# Reading a nanobody interface with NrdR

The starting design is a nanobody that rests its CDR2 and CDR3 loops against the transcriptional repressor NrdR.

Target sequence: MQCPRCKHKNSKVLESRTTQEDHAIRRRRECLSCHFRFSTYEQVEILDLSVIKRDGRREPYYFEKLYNGIVKAFEKRPDTEKDIRRFAESIERDIHKKAKGGEVKSSEIGAIVIKRLKRKDPVAYLRFASVYLQFQDIKDFEEAINVFPNYKIQNKKTINN

Starting nanobody: QLQLVETGGGLVKPGGSLRLSCVVSGFTSNNYILAWVRQAPGKELEWVSSIVLSEGRIYYEDSVKGRFTISTDNAKNTLYLQMSSLKPEDTAVYYCAREKLFFFDANGNDRHWGQGTQVTVSS

A model of the two together, with the target as the first chain:
Amino acid sequence: MQCPRCKHKNSKVLESRTTQEDHAIRRRRECLSCHFRFSTYEQVEILDLSVIKRDGRREPYYFEKLYNGIVKAFEKRPDTEKDIRRFAESIERDIHKKAKGGEVKSSEIGAIVIKRLKRKDPVAYLRFASVYLQFQDIKDFEEAINVFPNYKIQNKKTINN
Amino acid sequence: QLQLVETGGGLVKPGGSLRLSCVVSGFTSNNYILAWVRQAPGKELEWVSSIVLSEGRIYYEDSVKGRFTISTDNAKNTLYLQMSSLKPEDTAVYYCAREKLFFFDANGNDRHWGQGTQVTVSS
Repeated sequence: MQCPRCKHKNSKVLESRTTQEDHAIRRRRECLSCHFRFSTYEQVEILDLSVIKRDGRREPYYFEKLYNGIVKAFEKRPDTEKDIRRFAESIERDIHKKAKGGEVKSSEIGAIVIKRLKRKDPVAYLRFASVYLQFQDIKDFEEAINVFPNYKIQNKKTINN
Repeated sequence: QLQLVETGGGLVKPGGSLRLSCVVSGFTSNNYILAWVRQAPGKELEWVSSIVLSEGRIYYEDSVKGRFTISTDNAKNTLYLQMSSLKPEDTAVYYCAREKLFFFDANGNDRHWGQGTQVTVSS
């Protein structure tokens, strides 16, 4: 680990603690040469992804675009910010599995999110779908609701599924 | 109206350093991504680096990792790209860009570009 002040390669760890919901480790370090103190983060390296847009353009994959869309879907839902972030991170893992050669289509990302929302929270699913699929009238909502078995969405009957 | 003005380009020898600046006149909020993009002669635009203002998360294209550093100075509404260990392959017009954090394809891209600044790495 190269010192940011003097470029010496060796440092000692003074303290370690987990951060970002146990997905990274923050370490306090001291350079063995110049004694400069700095912090480092150690986490699983997420390969850089490119998103292929519907018009054929290529852009970097930004987790924050995924996260922002999911947060809006859960607005006024009882889930905590931590729960929503964990859910978004699990979706990100699904996106990485779908990617081929470091590329994924935006339509594929949308399909993954919709599939996961249907199972997680049908209300959040409908909120997300109404924006992402650009619902125009109540018939679109009816079609989106009709993909659920009555036992999973209506809650008029107690059914384990 | 939003304007992005890049400065700091020039001629530099291989192994040298440059610092690009982009002054973002107008409104900047946490709902934006700021990026550096470059175009080498006869080539397509290539994304270089981005910073997401809401969380400060930084992204680099593989070929510039460890050599380039993106940062911001919010007091000056300025985006920076510190370039070191420059190679002839880094020769390009460098643009700064701003876009909103929209879910992929949800409302198209609201991306704005600067005029660009020339970086030439040559002996």

Numbering runs sequentially along each chain, without an antibody scheme. CDR2 gathers around target Tyr62 and Glu64, while Phe103 and Phe104 of CDR3 lie on a hydrophobic patch that includes target Leu66 and Ile109. All structures here, and all outcomes judged from their interfaces, are computed rather than measured.

Every replacement is in the binder. Each mutant is compared with the parent sequence, meaning the best design so far, and its replacements carry forward only where stated.

## The Tyr62 and Glu64 face of the target

Binder Glu55 forms a salt bridge with target Arg85 but sits near the like charge of target Glu64. What does p.Glu55Ser do?

Result: The mutant scores about level with the parent sequence. Ser55 touches and hydrogen-bonds to target Glu64, and the CDR3 phenylalanines shift some contacts. Relief from repulsion may offset the lost salt bridge.

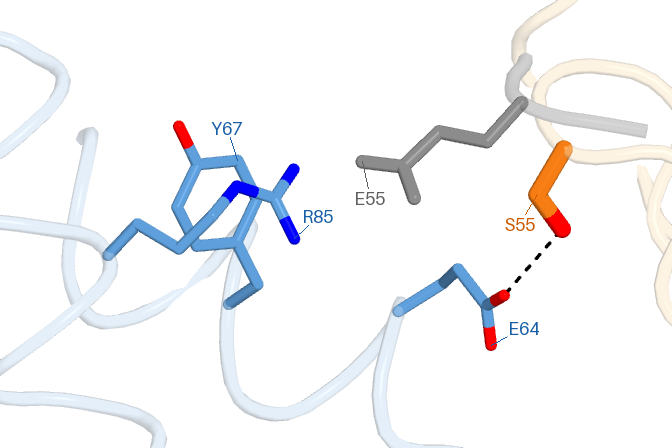
The p.Glu55Ser site beside target Glu64, Tyr67 and Arg85, with the old side chain gray, the new one orange and target residues blue. These views use one predicted model apiece and draw its polar contacts as dashes; the description keeps to bonds found in a majority of the models.

Binder Ile33 rests on target Tyr62, Lys100 grazes target Lys65, and Arg111 lies near the positive target Arg57. How does p.Ile33Tyr + p.Lys100Gln + p.Arg111Gln fare?

Result: The calculation strongly disfavors it and finds no reliable pose. A bulky tyrosine might crowd target Tyr62, but the three effects cannot be separated.

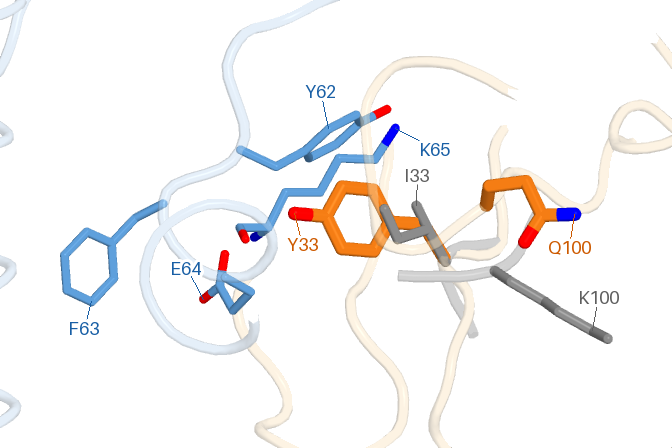
p.Ile33Tyr and p.Lys100Gln, overlaid on the parent pose near target Tyr62, Glu64 and Lys65.

Binder Tyr59 lies against target Tyr62 and hydrogen-bonds to target Glu64. What follows when p.Tyr59Phe removes its hydroxyl?

Result: By the model, binding becomes far less likely, and the nanobody's placement is uncertain. The hydrogen bond may matter in this particular setting, where binder Glu55 also presents a negative charge to target Glu64.

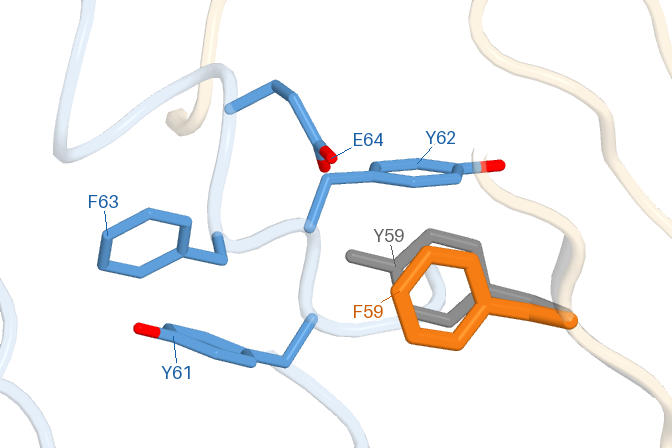
p.Tyr59Phe, overlaid on the parent pose near target Tyr62 and Glu64.

Binder Leu101 touches target Glu64 and makes a backbone hydrogen bond with target Asn68. Where does p.Leu101Phe rank?

Result: It scores far below the parent sequence, without a dependable pose. A rigid aromatic ring may fit poorly against this target helix.

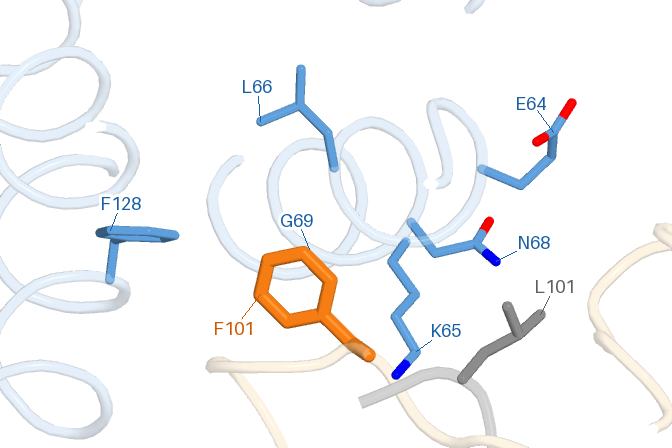
p.Leu101Phe with target Glu64, Lys65 and Asn68.

Binder Ser50 both touches and hydrogen-bonds to target Tyr62. What is the effect of p.Ser50Leu?

Result: The modelled interaction gets much weaker, and no convincing arrangement emerges. Leucine cannot make the hydrogen bond and probably needs more room than the site offers.

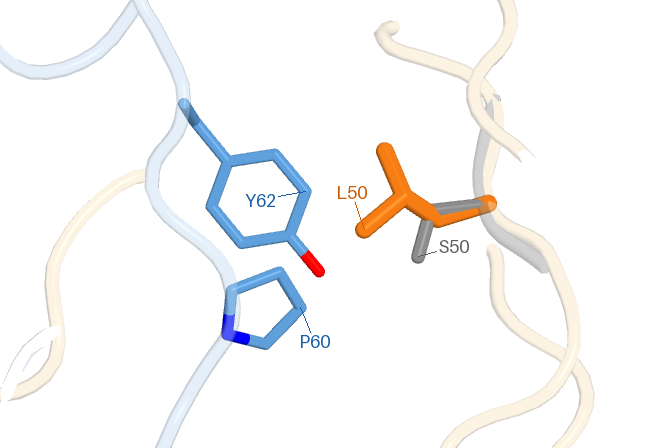
p.Ser50Leu, overlaid on the parent pose near target Pro60 and Tyr62.

## CDR3 and its surroundings

Binder Phe104 nestles among target Val51, Tyr61, Lys65, Leu66 and Ile109. How does p.Phe104Trp compare?

Result: The calculation favors it, and Trp104 enters the parent sequence. It keeps those neighbors, reaches target Tyr62 and Ser106, and hydrogen-bonds to target Glu59, although binder Asp105 loses contact with target Lys53. The larger indole probably fills the site better, while its NH supplies a donor that phenylalanine lacks.

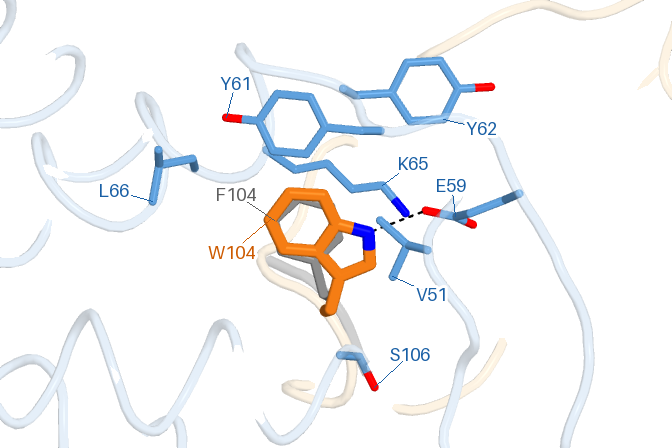
p.Phe104Trp among target Val51, Glu59, Tyr61 and Leu66.

In this parent sequence, binder Asn109 hydrogen-bonds to target Lys53. What happens with p.Asn109Pro?

Result: The ranking hardly moves. Pro109 has no consistent target partner, and the backbone bond between binder Leu101 and target Asn68 disappears, while binder Tyr59 gains contact with target Pro60. The lost bonds appear dispensable or compensated.

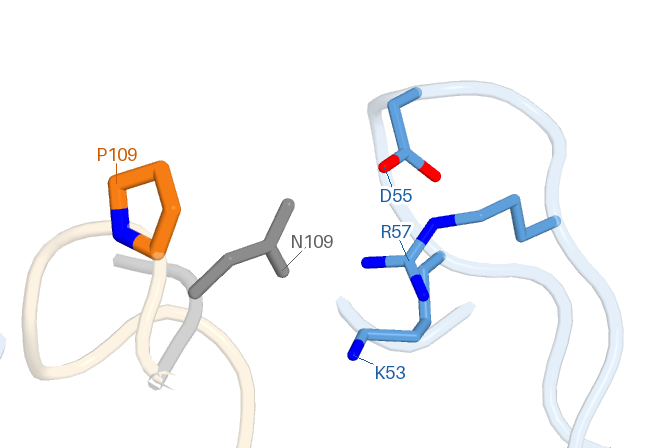
p.Asn109Pro with target Lys53, Asp55 and Arg57.

Binder Glu99 pairs with target Lys65 near target Glu59, and binder Ala106 has no regular partner. Binder Phe103 contacts target Leu66, Ile109, Gly110, Val113, Phe128 and Tyr132. What does p.Glu99Arg + p.Phe103Tyr + p.Ala106Phe do?

Result: This mutant is far less likely to bind, by the model, and cannot be placed reliably. Reversing a salt-bridge charge or burying a hydroxyl could each be costly, but no replacement is tested alone.

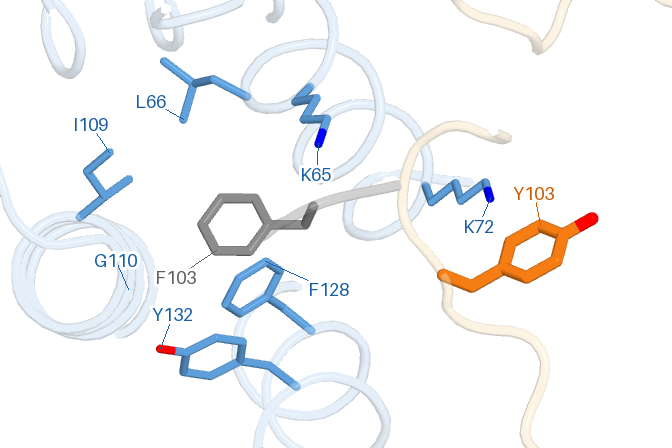
p.Phe103Tyr, overlaid on the parent pose near target Leu66, Phe128 and Tyr132.

Binder Asn107 makes no lasting contact with the target. How does p.Asn107Pro fare?

Result: It scores above the parent sequence and is kept. Pro107 rests on target Gln134. Among other shifts, binder Arg111 gains a salt bridge with target Glu59, while binder Glu55 loses its own with target Arg85. Proline restricts the backbone, so it may steady the loop as well as add contact.

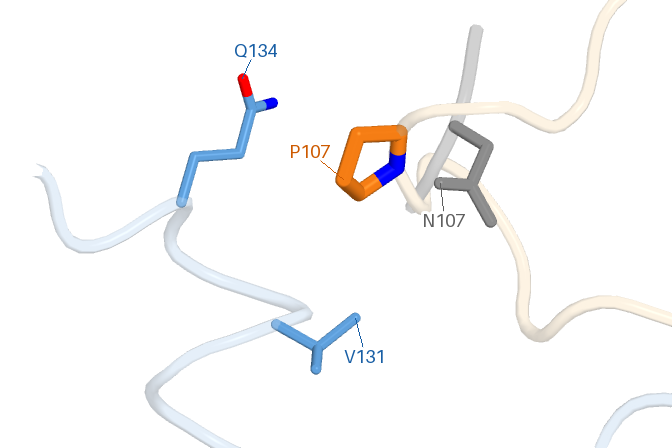
p.Asn107Pro beside target Val131 and Gln134.

Binder Ser50 hydrogen-bonds to target Tyr62, Ser54 skims target Glu64, and Glu99 pairs with target Lys65. What follows from p.Ser50Phe + p.Ser54Val + p.Glu99Leu?

Result: The combination is heavily disfavored by the calculation, leaving no trustworthy pose. Crowding at position 50 would agree with the leucine mutant there, though the other replacements may contribute.

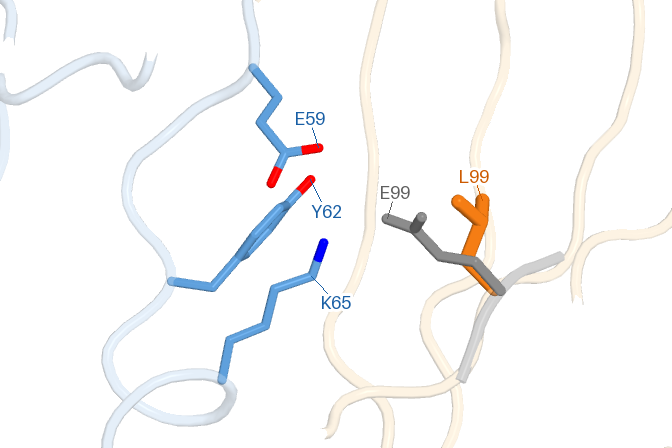
p.Glu99Leu, overlaid on the parent pose near target Glu59, Tyr62 and Lys65.

Binder Leu101 still lies on target Glu64, with a backbone bond to target Asn68. Where does p.Leu101Lys rank?

Result: It roughly ties with the parent sequence. Lys101 gives up the packing but retains the backbone bond, suggesting that a flexible chain is accommodated where a ring is not.

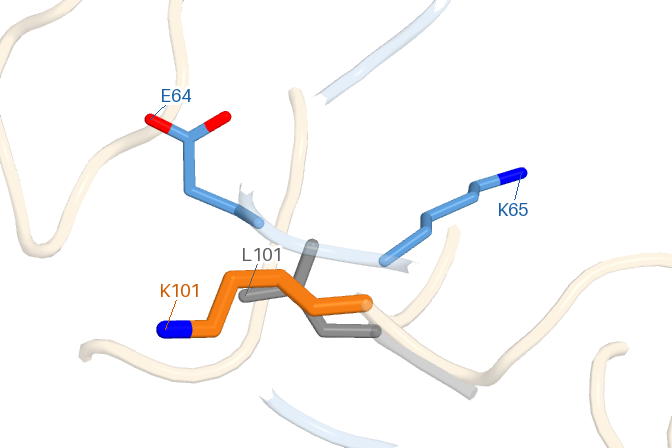
p.Leu101Lys beside target Glu64 and Lys65.

Binder Phe103 spans target Leu66, Gly69, Ile109, Gly110, Val113, Phe128 and Tyr132. What is the effect of p.Phe103Met?

Result: The modelled interaction gets weaker. Met103 holds on to only target Leu66, Phe128 and Tyr132, and binder Trp104 loses its hydrogen bond to target Glu59. Methionine is hydrophobic but probably too slender to fill this pocket.

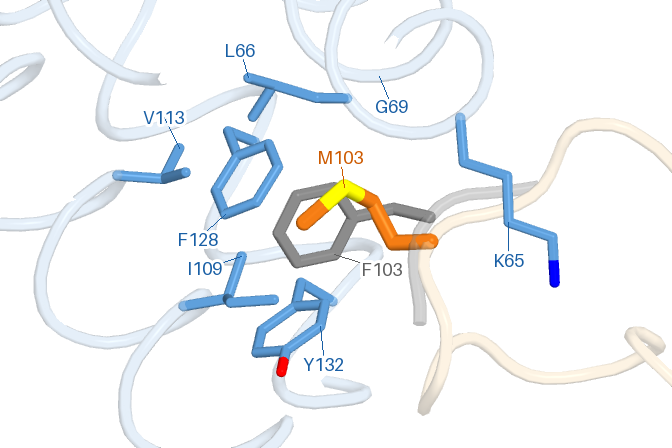
p.Phe103Met among target Leu66, Ile109, Val113 and Phe128.

## The charged rim and the contacts it surrounds

Binder Arg57 forms a salt bridge with target Glu64. How does p.Arg57Lys compare?

Result: The calculation shows no clear preference. Lys57 only brushes target Glu64, so this salt bridge seems to contribute little.

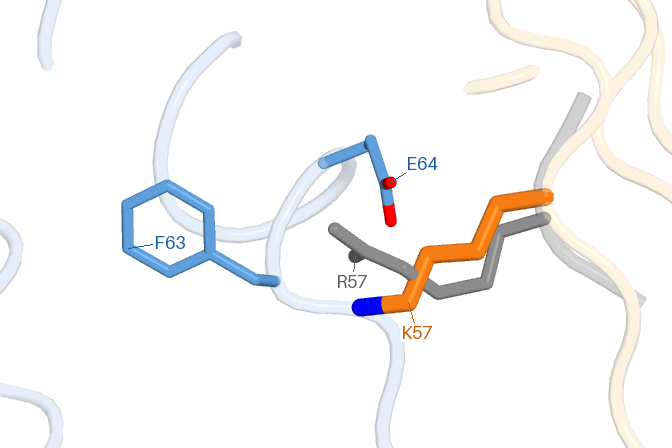
p.Arg57Lys beside target Phe63 and Glu64.

Binder Phe102 has only glancing contact with target Lys65 and Lys72. What does p.Phe102Arg do?

Result: The mutant is more likely to bind, by the model, and becomes the parent sequence. Binder Leu101 gains contact with target Lys65, yet Arg102 sits near the like charge of target Lys72. The contacts do not readily explain the gain.

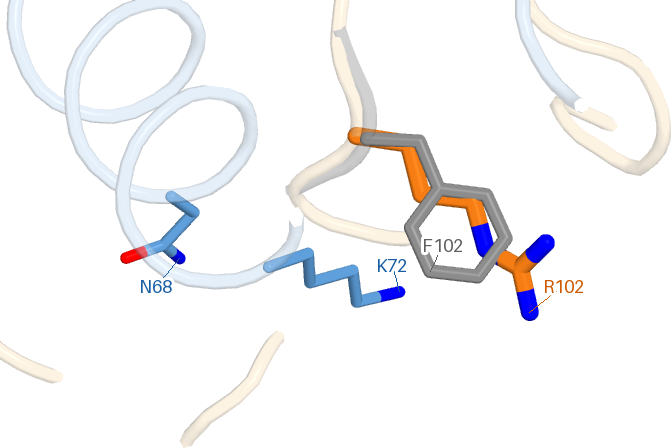
p.Phe102Arg beside target Asn68 and Lys72.

With binder Arg102 close to target Lys72, what happens with p.Arg102Lys?

Result: The modelled interaction is essentially unchanged, and arginine stays. Lys102 just reaches target Lys65. Nothing unique to arginine appears necessary here.

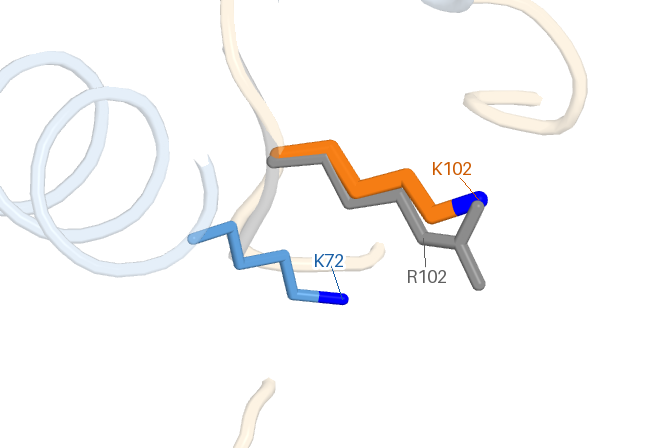
p.Arg102Lys beside target Lys72.

Binder Glu55 lies near target Glu64 and again pairs with target Arg85. Binder Tyr59 covers target Pro60 and Tyr62 and hydrogen-bonds to target Glu64, while binder Arg111 grazes target Glu59. How does p.Glu55Thr + p.Tyr59Leu + p.Arg111Ile fare?

Result: It is favored by the calculation, and all three replacements carry forward. Thr55 touches and hydrogen-bonds to target Glu64, Leu59 covers target Pro60 and Tyr62, and Ile111 skims target Lys53 and Arg57. Binder Glu99 gains a salt bridge with target Lys53. Threonine may relieve repulsion while taking over tyrosine's hydrogen bond, which would explain the contrast with p.Tyr59Phe, but no single replacement can be credited.

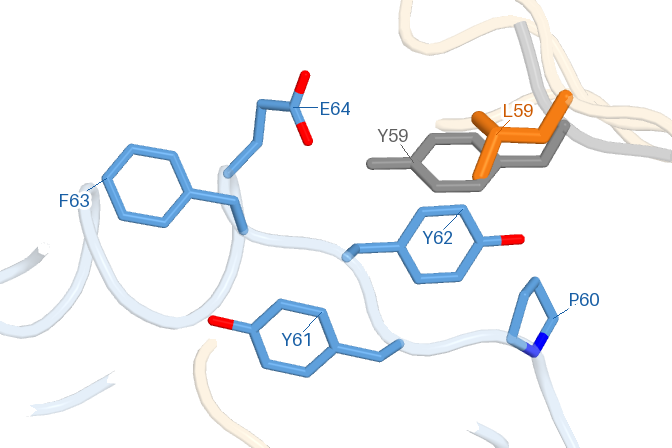
p.Tyr59Leu with target Pro60, Tyr62 and Glu64.

Binder Phe103 occupies the pocket lined by target Leu66, Ile109, Val113, Phe128 and Tyr132. Where does p.Phe103Asp rank?

Result: It scores below the parent sequence. Asp103 makes only marginal contact with target Lys53, Lys65, Asn68 and Gly69. Binder Trp104 loses its bond to target Glu59, and binder Glu99 its bridge to target Lys53. A short, charged side chain presumably cannot fill the pocket and is costly to remove from water.

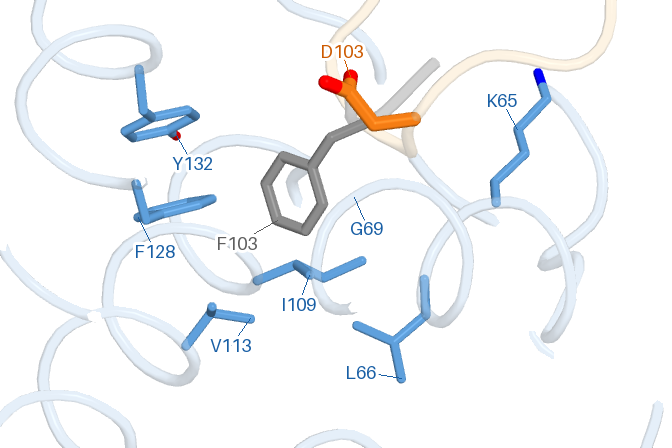
p.Phe103Asp with target Leu66, Ile109, Phe128 and Tyr132.

Binder Ser50 remains tucked against target Tyr62 and hydrogen-bonded to it. What is the effect of p.Ser50Asn?

Result: The modelled interaction gets much weaker, even though Asn50 keeps both the packing and the bond. The contacts leave this unexplained, but every larger residue tried here accompanies a steep drop, which suggests a size limit.

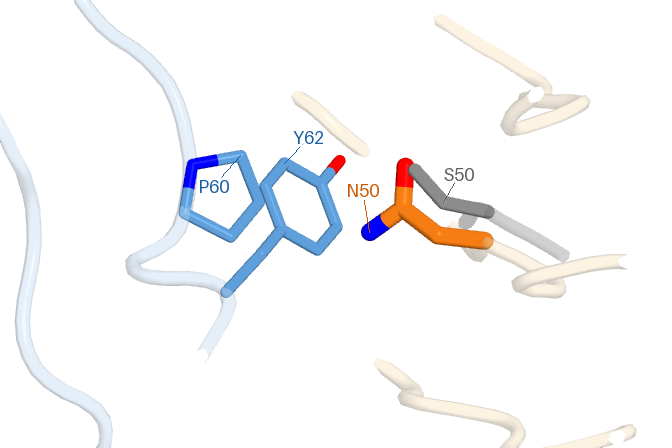
p.Ser50Asn beside target Pro60 and Tyr62.

## The whole interface

The best design overall carries p.Glu55Thr + p.Tyr59Leu + p.Phe102Arg + p.Phe104Trp + p.Asn107Pro + p.Arg111Ile. It scores far above the start, with a confidently predicted interface.

Final nanobody: QLQLVETGGGLVKPGGSLRLSCVVSGFTSNNYILAWVRQAPGKELEWVSSIVLSTGRILYEDSVKGRFTISTDNAKNTLYLQMSSLKPEDTAVYYCAREKLRFWDAPGNDIHWGQGTQVTVSS

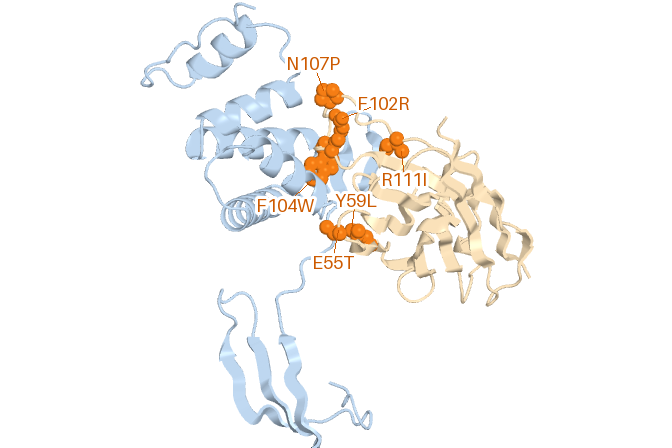
The final complex, with the target pale blue, the binder pale orange and side chains that differ from the start as orange spheres.

The predictions favor a binder that fills NrdR's hydrophobic patch with two aromatics: phenylalanine at position 103, and tryptophan at 104, which also hydrogen-bonds to target Glu59. Nearby, they favor proline at binder position 107 and arginine or lysine at 102.

On the face formed by target Tyr62 and Glu64, they favor a small serine at binder position 50. Binder Thr55, a neutral hydrogen-bond donor, and the nonpolar Leu59 are favored as a set with Ile111. Binder Glu99 and Asp105 pair with positive target residues, although neither is tested alone. Binder positions 57 and 101 tolerate lysine, and 109 tolerates proline.

In the binder, the predictions argue against enlarging Ser50, putting phenylalanine at 101, exchanging Phe103 for a slimmer or acidic side chain, and removing the Tyr59 hydroxyl while Glu55 still faces target Glu64.